User: The target is a CinA C-terminal domain-containing protein from Chloroflexota: MALAQAVITALAQRQWTLATAESCTGGLLGDWLTNIAGSSQVYLGGIIAYANSAKQQLLHVPASTLATVGAVSAETALAMAQGTAQALGATVGLSTTGIAGPGGGSLEKPVGLVYLGLALPNQALVEQHVWPYDRLGNKQASAQRALEWLLEQLNA

The starting design is a 65-residue minibinder: DNGSDDPNDLVVELRIDGKVVWEQNAPGDSSYDELARHMSTPEVQRILRKYPDSAPVQLVIRPRR

Co-folded model of the target and the binder:
């Protein structure tokens, strides 16, 4: 609540709008942001793009990116953030994609690997994490860090 | 206006704990998602292996100025 409120307040102060693209967080960002009264002034909406086809069709993630580096990658996280901002006409795009577990990991991409993407007017950023929690904990850590990270950029 | 076709208009930075530890120039017309491929290169992966998994890792693509 306090974190989501701070994000909404900071966006309003800049007269910026936000769109989210969520894979591993499953809608947590949208839920947390819309819990804030008045959030509709800045939060335009989000796309839950769980399947690769949804990432391609709704967020315009290139098929070649998904085929080569996969859905859990810096490239995909950034494309999702840019895609949701473009699709909704938002100033800022924020994305999550990763492996919440307990399965789905590999040596190269362990369980807990999550990429957060952030598309701003003049820059694009990706943050990589390997969370040590269970499935729900990894989803929650990802959503919490995504909002913390966005707030850091808004206050910079 | 921009200098988007200038070969040095963008910079890709790797930041760990908020500090730039590696960077590379890129042309202003570069695709940002292709620039994000630097996260997967042997060079960047070698740097990342020097840090614990708990250290925040960011790739930042921004105008050089």
């Amino acid at each position: 609540m306090a974190l989501a409120q701070a994000v909404i307040t900071a966006l309003a102060q800049r007269q910026w709008t936000l769109a989210t693209a969520e894979s591993c967080t499953g809608g947590l960002l949208g839920d947390w942001l819309t819990n804030i009264a008045g959030s509709s002034q800045v939060y335009l909406g989000g796309i839950i793009a769980y399947a690769n086809s949804a990432k391609q069709q709704l967020l315009h993630v290139p098929a070649s990116t998904l085929a080569t580096v996969g859905a859990v990658s810096a490239e995909t996280a950034l494309a999702m953030a840019q895609g949701t901002a473009q699709a909704l006409g938002a100033t800022v795009g924020l994305s999550t994609t990763g492996i919440a577990g307990p399965g789905g990991g590999s040596l190269e991409k362990p369980v807990g690997l999550v990429y957060l993407g952030l598309a701003l007017p003049n820059q694009a950023l990706v943050e990589q994490h390997v969370w040590p929690y269970d499935r729900l904990g990894n989803k929650q850590a990802s959503a919490q860090r995504a909002l913390e990270w966005l707030l850091e950029q808004l206050n910079a | 206006d921009n200098g988007s076709d200038d070969p040095n208009d963008l910079v890709v930075e790797l930041r760990i704990d908020g500090k730039v530890v590696w960077e590379q120039n890129a042309p202003g017309d570069s695709s940002y998602d292709e620039l994000a491929r630097h996260m997967s290169t042997p060079e960047v992966q070698r740097i990342l292996r020097k840090y614990p998994d708990s250290a925040p890792v960011q790739l930042v693509i921004r105008p050089r100025r």

Where do they meet?

Model: Binder strand 3 pairs with a target strand, with V57, L59 and I61 making backbone hydrogen bonds to target Q128, V126 and A124. Alongside it, binder helix 1 lays Y32, A36, R37 and M39 against a surface that includes the target helix bearing A74, E75 and Q82. All the structures are predicted, and every change in binding is computed from them rather than measured.

User: What does S40D do?

Model: It gives a predicted gain. S40, in binder helix 1, only grazes target E75, and aspartate puts a like charge near that glutamate, so the local contacts do not explain the gain. Elsewhere, binder Y32 trades target Q82 for Q123, binder D33 meets target A79, and binder M39 leaves target Q128. This candidate becomes the parent, the design on which further edits are made.

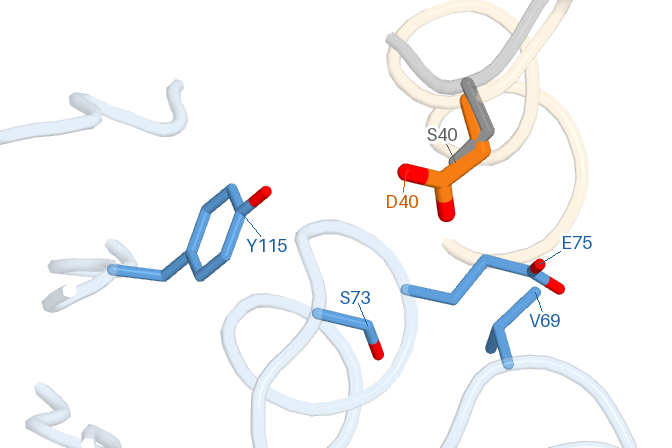
S40D near target V69, S73, E75 and Y115, with the old side chain gray, the new one orange and target residues blue. Throughout, dashed lines are the polar contacts of just the one model drawn; some don't hold up in repeat predictions, and the text doesn't count them.

User: And D40P at the same position?

Model: The predicted loss is large. The like-charge pairing with target E75 is removed, but the binder can no longer be placed reliably. Proline lacks a backbone amide hydrogen and may distort helix 1. The parent keeps D40.

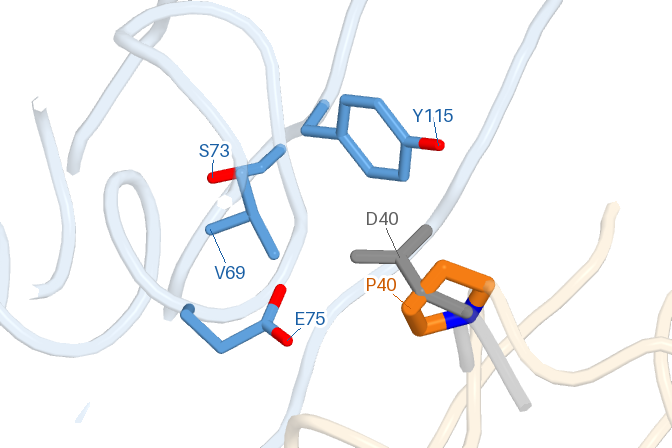
D40P with target V69, S73, E75 and Y115.

User: How does M39H fare?

Model: It is predicted to be deleterious. Methionine in helix 1 rests against target A74 and Y115; histidine keeps both contacts and adds a hydrogen bond to target Q128. That bond may not repay the cost of replacing a flexible, nonpolar chain with a rigid, polar ring.

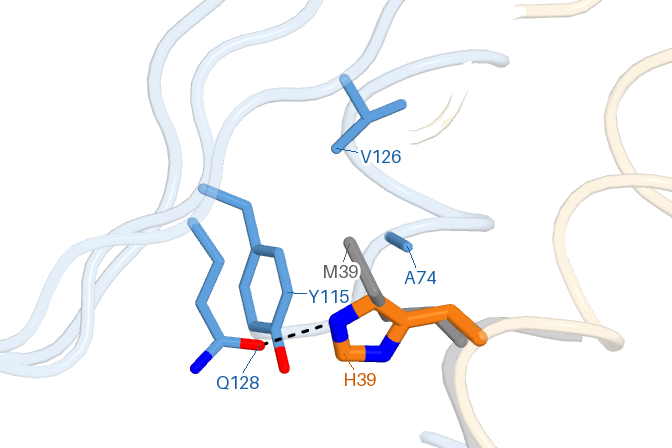
M39H with target A74, Y115, V126 and Q128.

User: What about L59W, on strand 3?

Model: That brings a large predicted loss. The backbone hydrogen bond to target V126 survives, and tryptophan adds packing against the same residue, but binder A36 loses target A74 and binder D33 loses target A79. The bulky ring plausibly nudges helix 1 out of position.

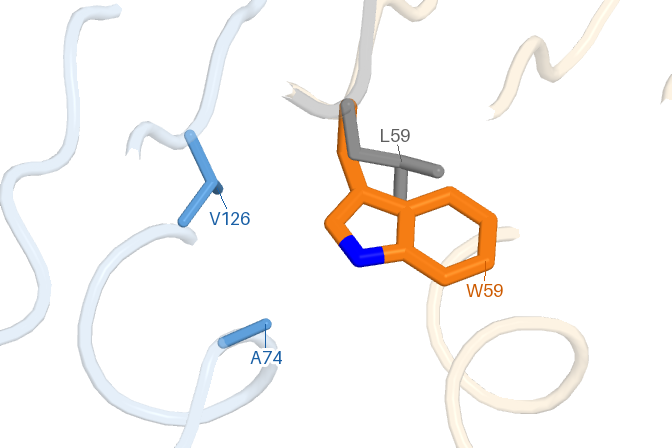
L59W with target A74 and V126.

User: What happens with A36Q?

Model: It is predicted to be strongly deleterious. In the parent, this helix 1 alanine nestles against target A74, E75 and L78, whereas the glutamine candidate has no dependable docked arrangement. The helices probably approach too closely here for a long side chain.

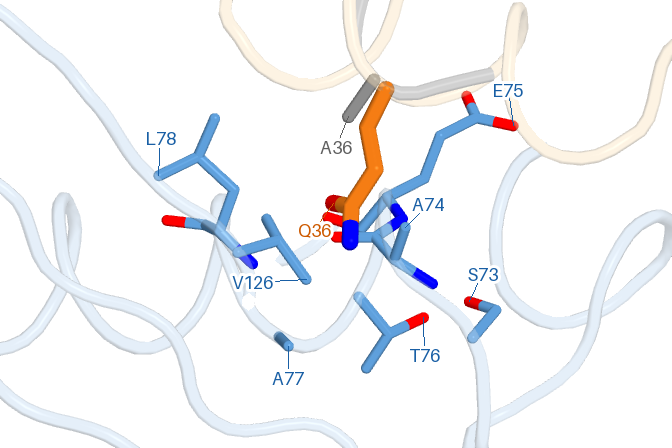
A36Q laid onto the parent's pose, with target residues including A74, E75 and L78.

User: And its neighbor, R37E?

Model: A loss is predicted. Both arginine and glutamate lie against target E75, and the contact between binder D33 and target A79 disappears. The likely cause is the charge reversal, which turns attraction to E75 into repulsion.

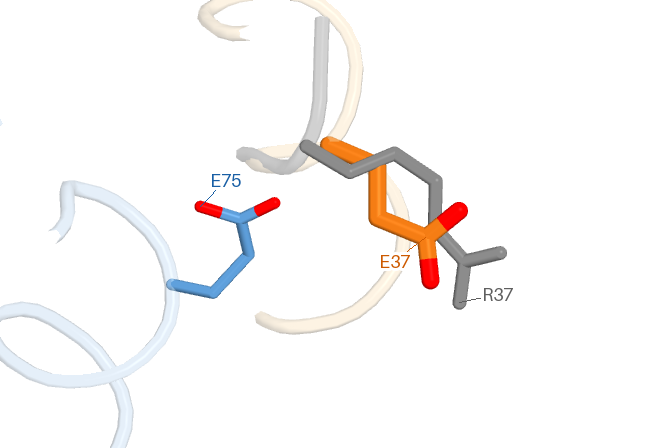
R37E with target E75.

User: How does L59R compare with the parent?

Model: It shows a large predicted loss. Leucine pairs through its backbone with target V126, but with arginine no convincing complex emerges. Burying a charge may be costly, and together with the tryptophan result this suggests a need for a nonpolar side chain of moderate size.

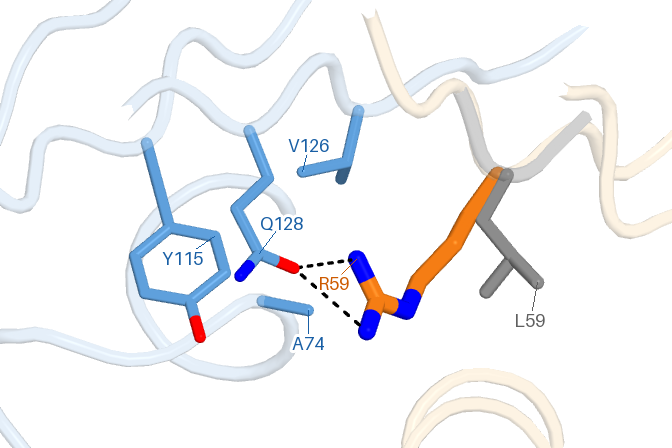
L59R with target A74, Y115, V126 and Q128.

User: What does P63S do?

Model: The edit is predicted to be deleterious. Proline and serine alike only skim target N122, so direct contact explains little. Binder M39 gains target Q128 while binder D33 loses target A79. Proline's rigidity may help hold this end of strand 3 in shape.

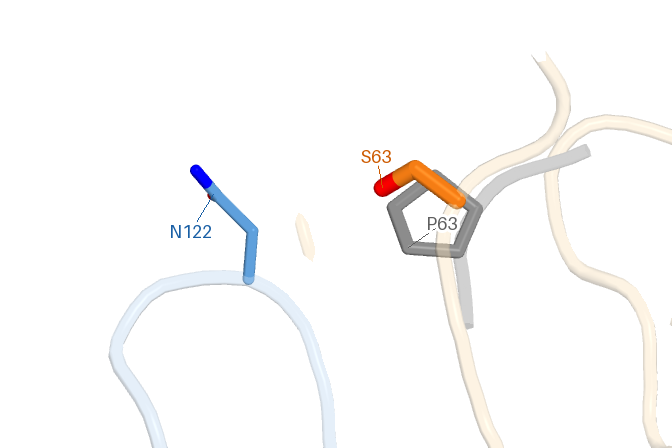
P63S with target N122.

User: What about A36H?

Model: This candidate takes a large predicted loss. Alanine's fit against target A74, E75 and L78 gives way to an uncertain placement of the whole binder. Histidine and glutamine differ in shape, but both are larger and more polar than alanine, which points to a tight space suited to a methyl group.

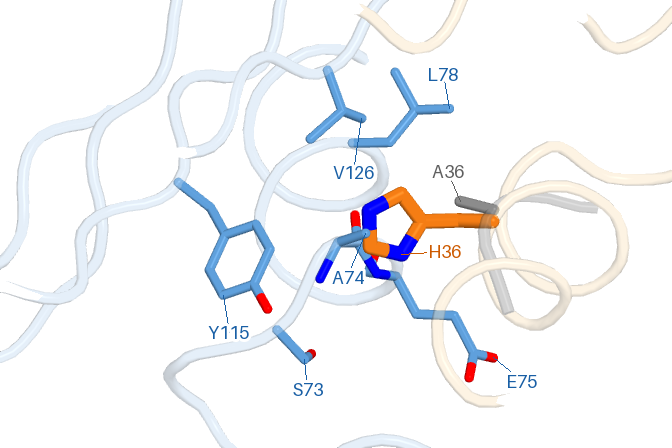
A36H laid onto the parent's pose, with target residues including A74, E75, L78 and Y115.

User: And M39S?

Model: It is predicted to be strongly deleterious. Methionine reaches target A74 and Y115, while the serine candidate settles into no trustworthy binding mode. Serine is probably too short and polar to fill the space. Histidine, which preserves those contacts, costs less in the predictions.

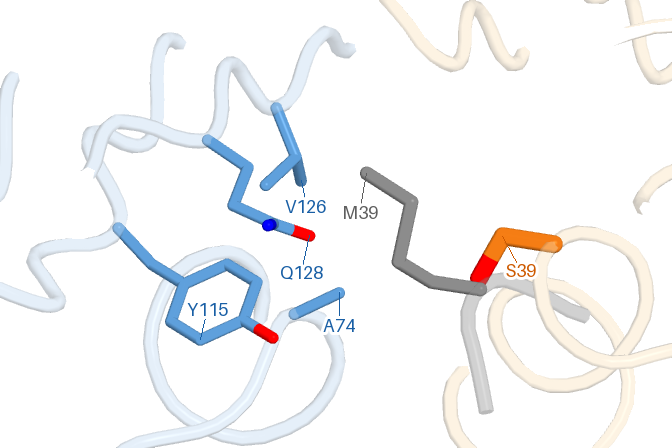
M39S with target A74, Y115, V126 and Q128.

User: How does Y32S come out?

Model: As a predicted loss. The tyrosine extends from helix 1 to lie against target Q123 and A124, and serine exchanges that packing for a hydrogen bond to target Q82. Binder M39 and I61 pick up contacts with target Q128 and A124, respectively, but these apparently do not make up for the surface the ring covers.

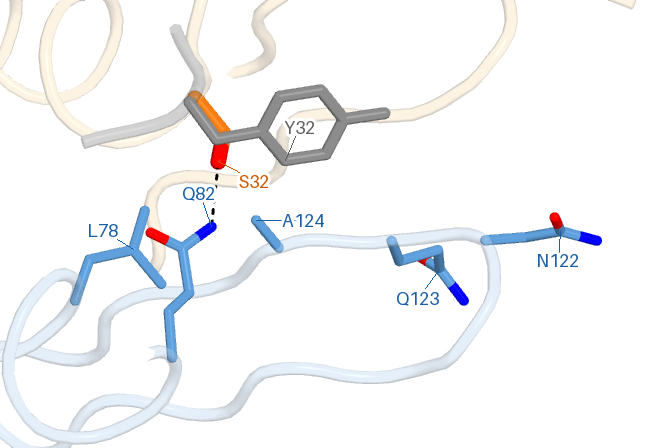
Y32S with target L78, Q82, N122, Q123 and A124.

User: What is the effect of I61F?

Model: A large loss is predicted. I61, on strand 3, makes a backbone hydrogen bond to target A124, and with phenylalanine the complex cannot be modelled with confidence. The ring may be too large to fit beside the paired strands.

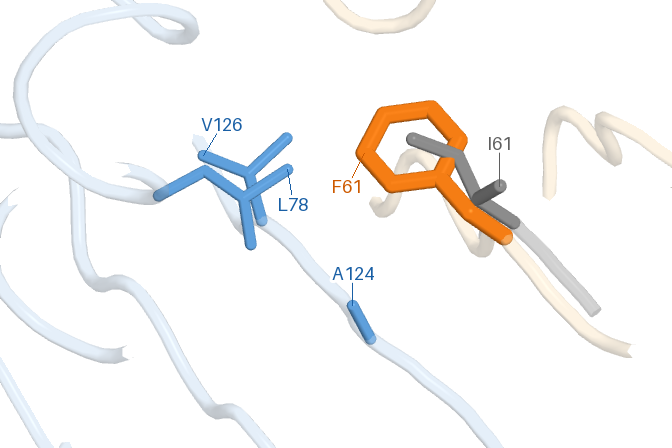
I61F with target L78, A124 and V126.

User: And I61V?

Model: That too is predicted to be strongly deleterious. Valine keeps isoleucine's branching and could in principle make the same backbone bond to target A124, yet the binder's position becomes uncertain. The contacts do not explain why one carbon matters so much. With both a larger and a smaller residue disfavored, isoleucine's exact shape may support the strand.

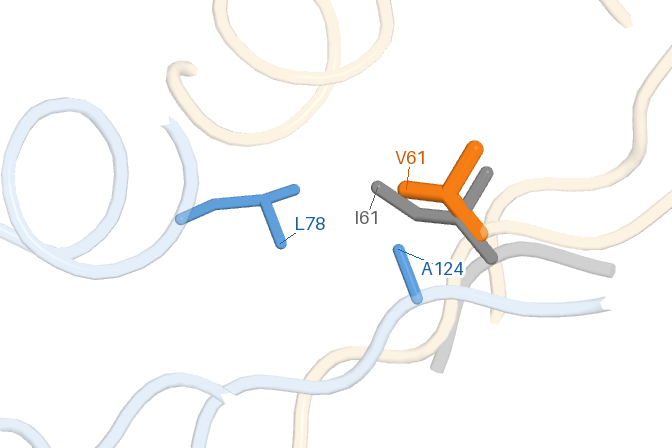
I61V with target L78 and A124.

User: What does V60L change?

Model: It is predicted to be neutral. Valine on strand 3 touches target L125, and leucine keeps that contact while also reaching target Q123. Meanwhile, binder A36 loses target E75. There seems to be room for either aliphatic residue, and the parent retains V60.

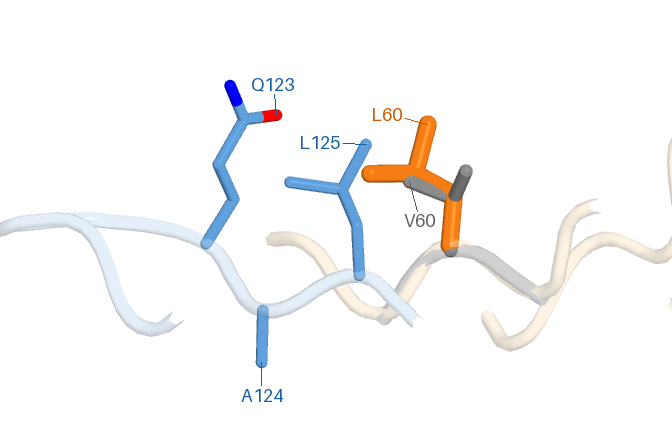
V60L with target Q123, A124 and L125.

User: How about D33V?

Model: It gives a large predicted gain. Aspartate in helix 1 touches only target A79, whereas valine fits against E75, L78 and A79. Binder M39 also gains target V126, E127 and Q128, although binder A36 loses target E75 and binder D53 loses target V130. Valine probably suits the nonpolar patch at L78 and A79, and it removes a negative charge near E75. This candidate becomes the parent, carrying D33V/S40D.

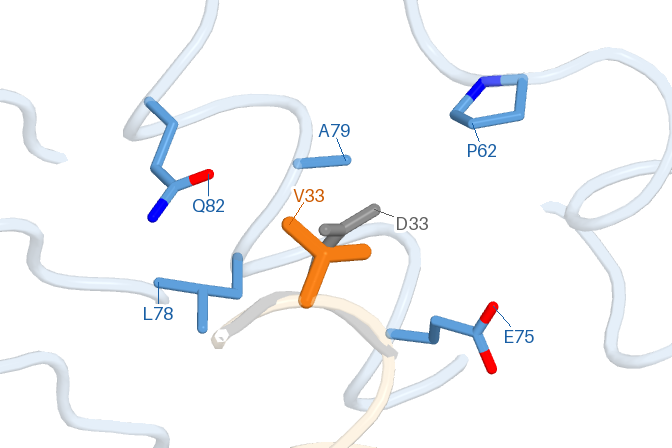
D33V with target residues including E75, L78, A79 and Q82.

User: What does L48I do?

Model: It is predicted to be beneficial. The position is in binder helix 2, and either isomer makes only glancing contact with target Q128. However, binder Q45 now forms a hydrogen bond to Q128, so the effect may be indirect, with the altered branching adjusting how helix 2 sits. The edit is carried into the parent.

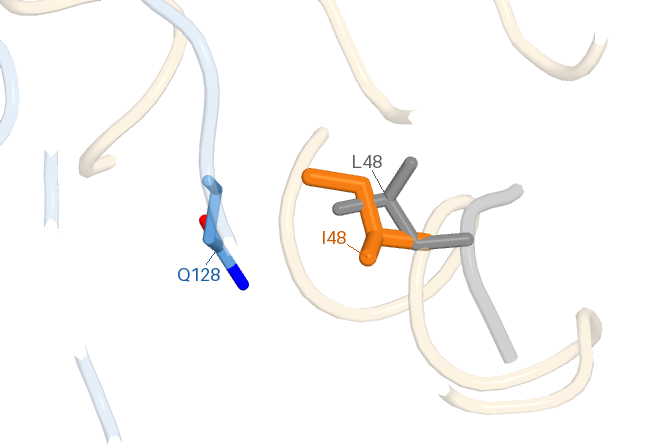
L48I with target Q128.

User: And Y32T?

Model: Predicted binding is essentially unchanged. Of tyrosine's contacts with target Q123 and A124, threonine keeps A124, and it adds a hydrogen bond to target Q82. Serine, on an earlier parent, makes that bond without the packing, so threonine's methyl group may account for the difference. The parent keeps Y32.

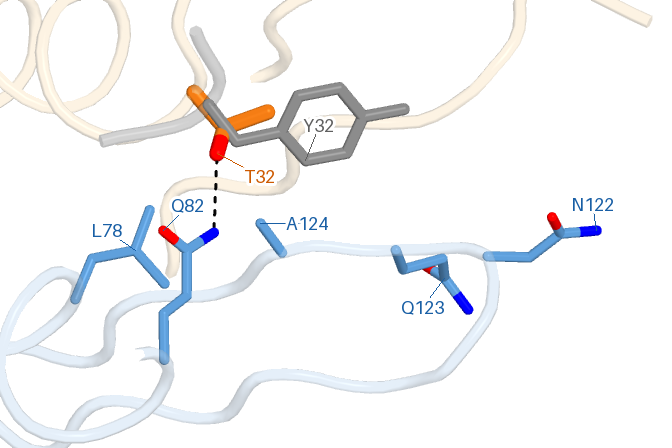
Y32T with target L78, Q82, N122, Q123 and A124.

User: Which candidate ranks best overall?

Model: D33V/S40D/L48I, which has a confidently modelled interface and a large predicted gain over the start: DNGSDDPNDLVVELRIDGKVVWEQNAPGDSSYVELARHMDTPEVQRIIRKYPDSAPVQLVIRPRR

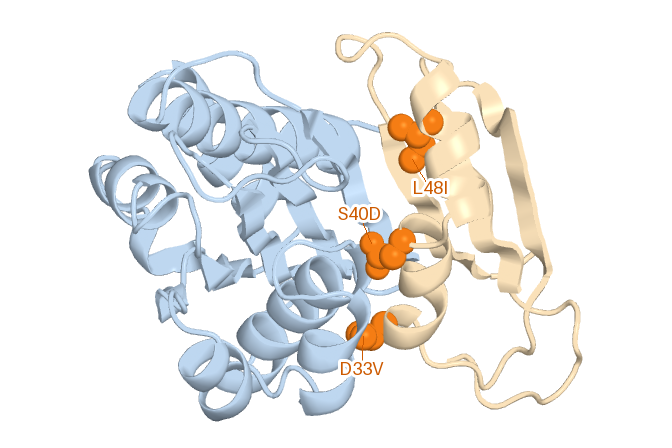
The whole final complex, with the target pale blue, the binder pale orange and the side chains of D33V/S40D/L48I as orange spheres.

User: So what does this target want from a binder?

Model: The predictions favor a paired strand with a closely fitted helix beside it. Binder V57, L59 and I61 bond through their backbones to target Q128, V126 and A124, while binder Q58 hydrogen-bonds to target E127. Side chains matter even there: leucine is preferred at 59, isoleucine at 61 and proline at 63, whereas 60 accepts valine or leucine.

On binder helix 1, they favor a nonpolar center, with valine at 33 against target L78 and A79, a small alanine at 36, and methionine at 39 reaching target A74, V126 and Q128. Position 32 takes tyrosine or threonine, both of which cover target A124.

Polar contacts complete the best candidate's interface. Binder R37 forms a salt bridge with target E75 and a hydrogen bond to target T68. Binder D40 hydrogen-bonds to the backbone of target A74 and E75 at the start of their helix, which may offset the nearby like charge. In helix 2, isoleucine at 48 accompanies the bond from binder Q45 to target Q128.

The predictions disfavor bulk at binder position 36, a negative charge at 37, serine at 32, polar replacements at 39, proline at 40, a bulky or charged residue at 59, and a change of size in either direction at 61.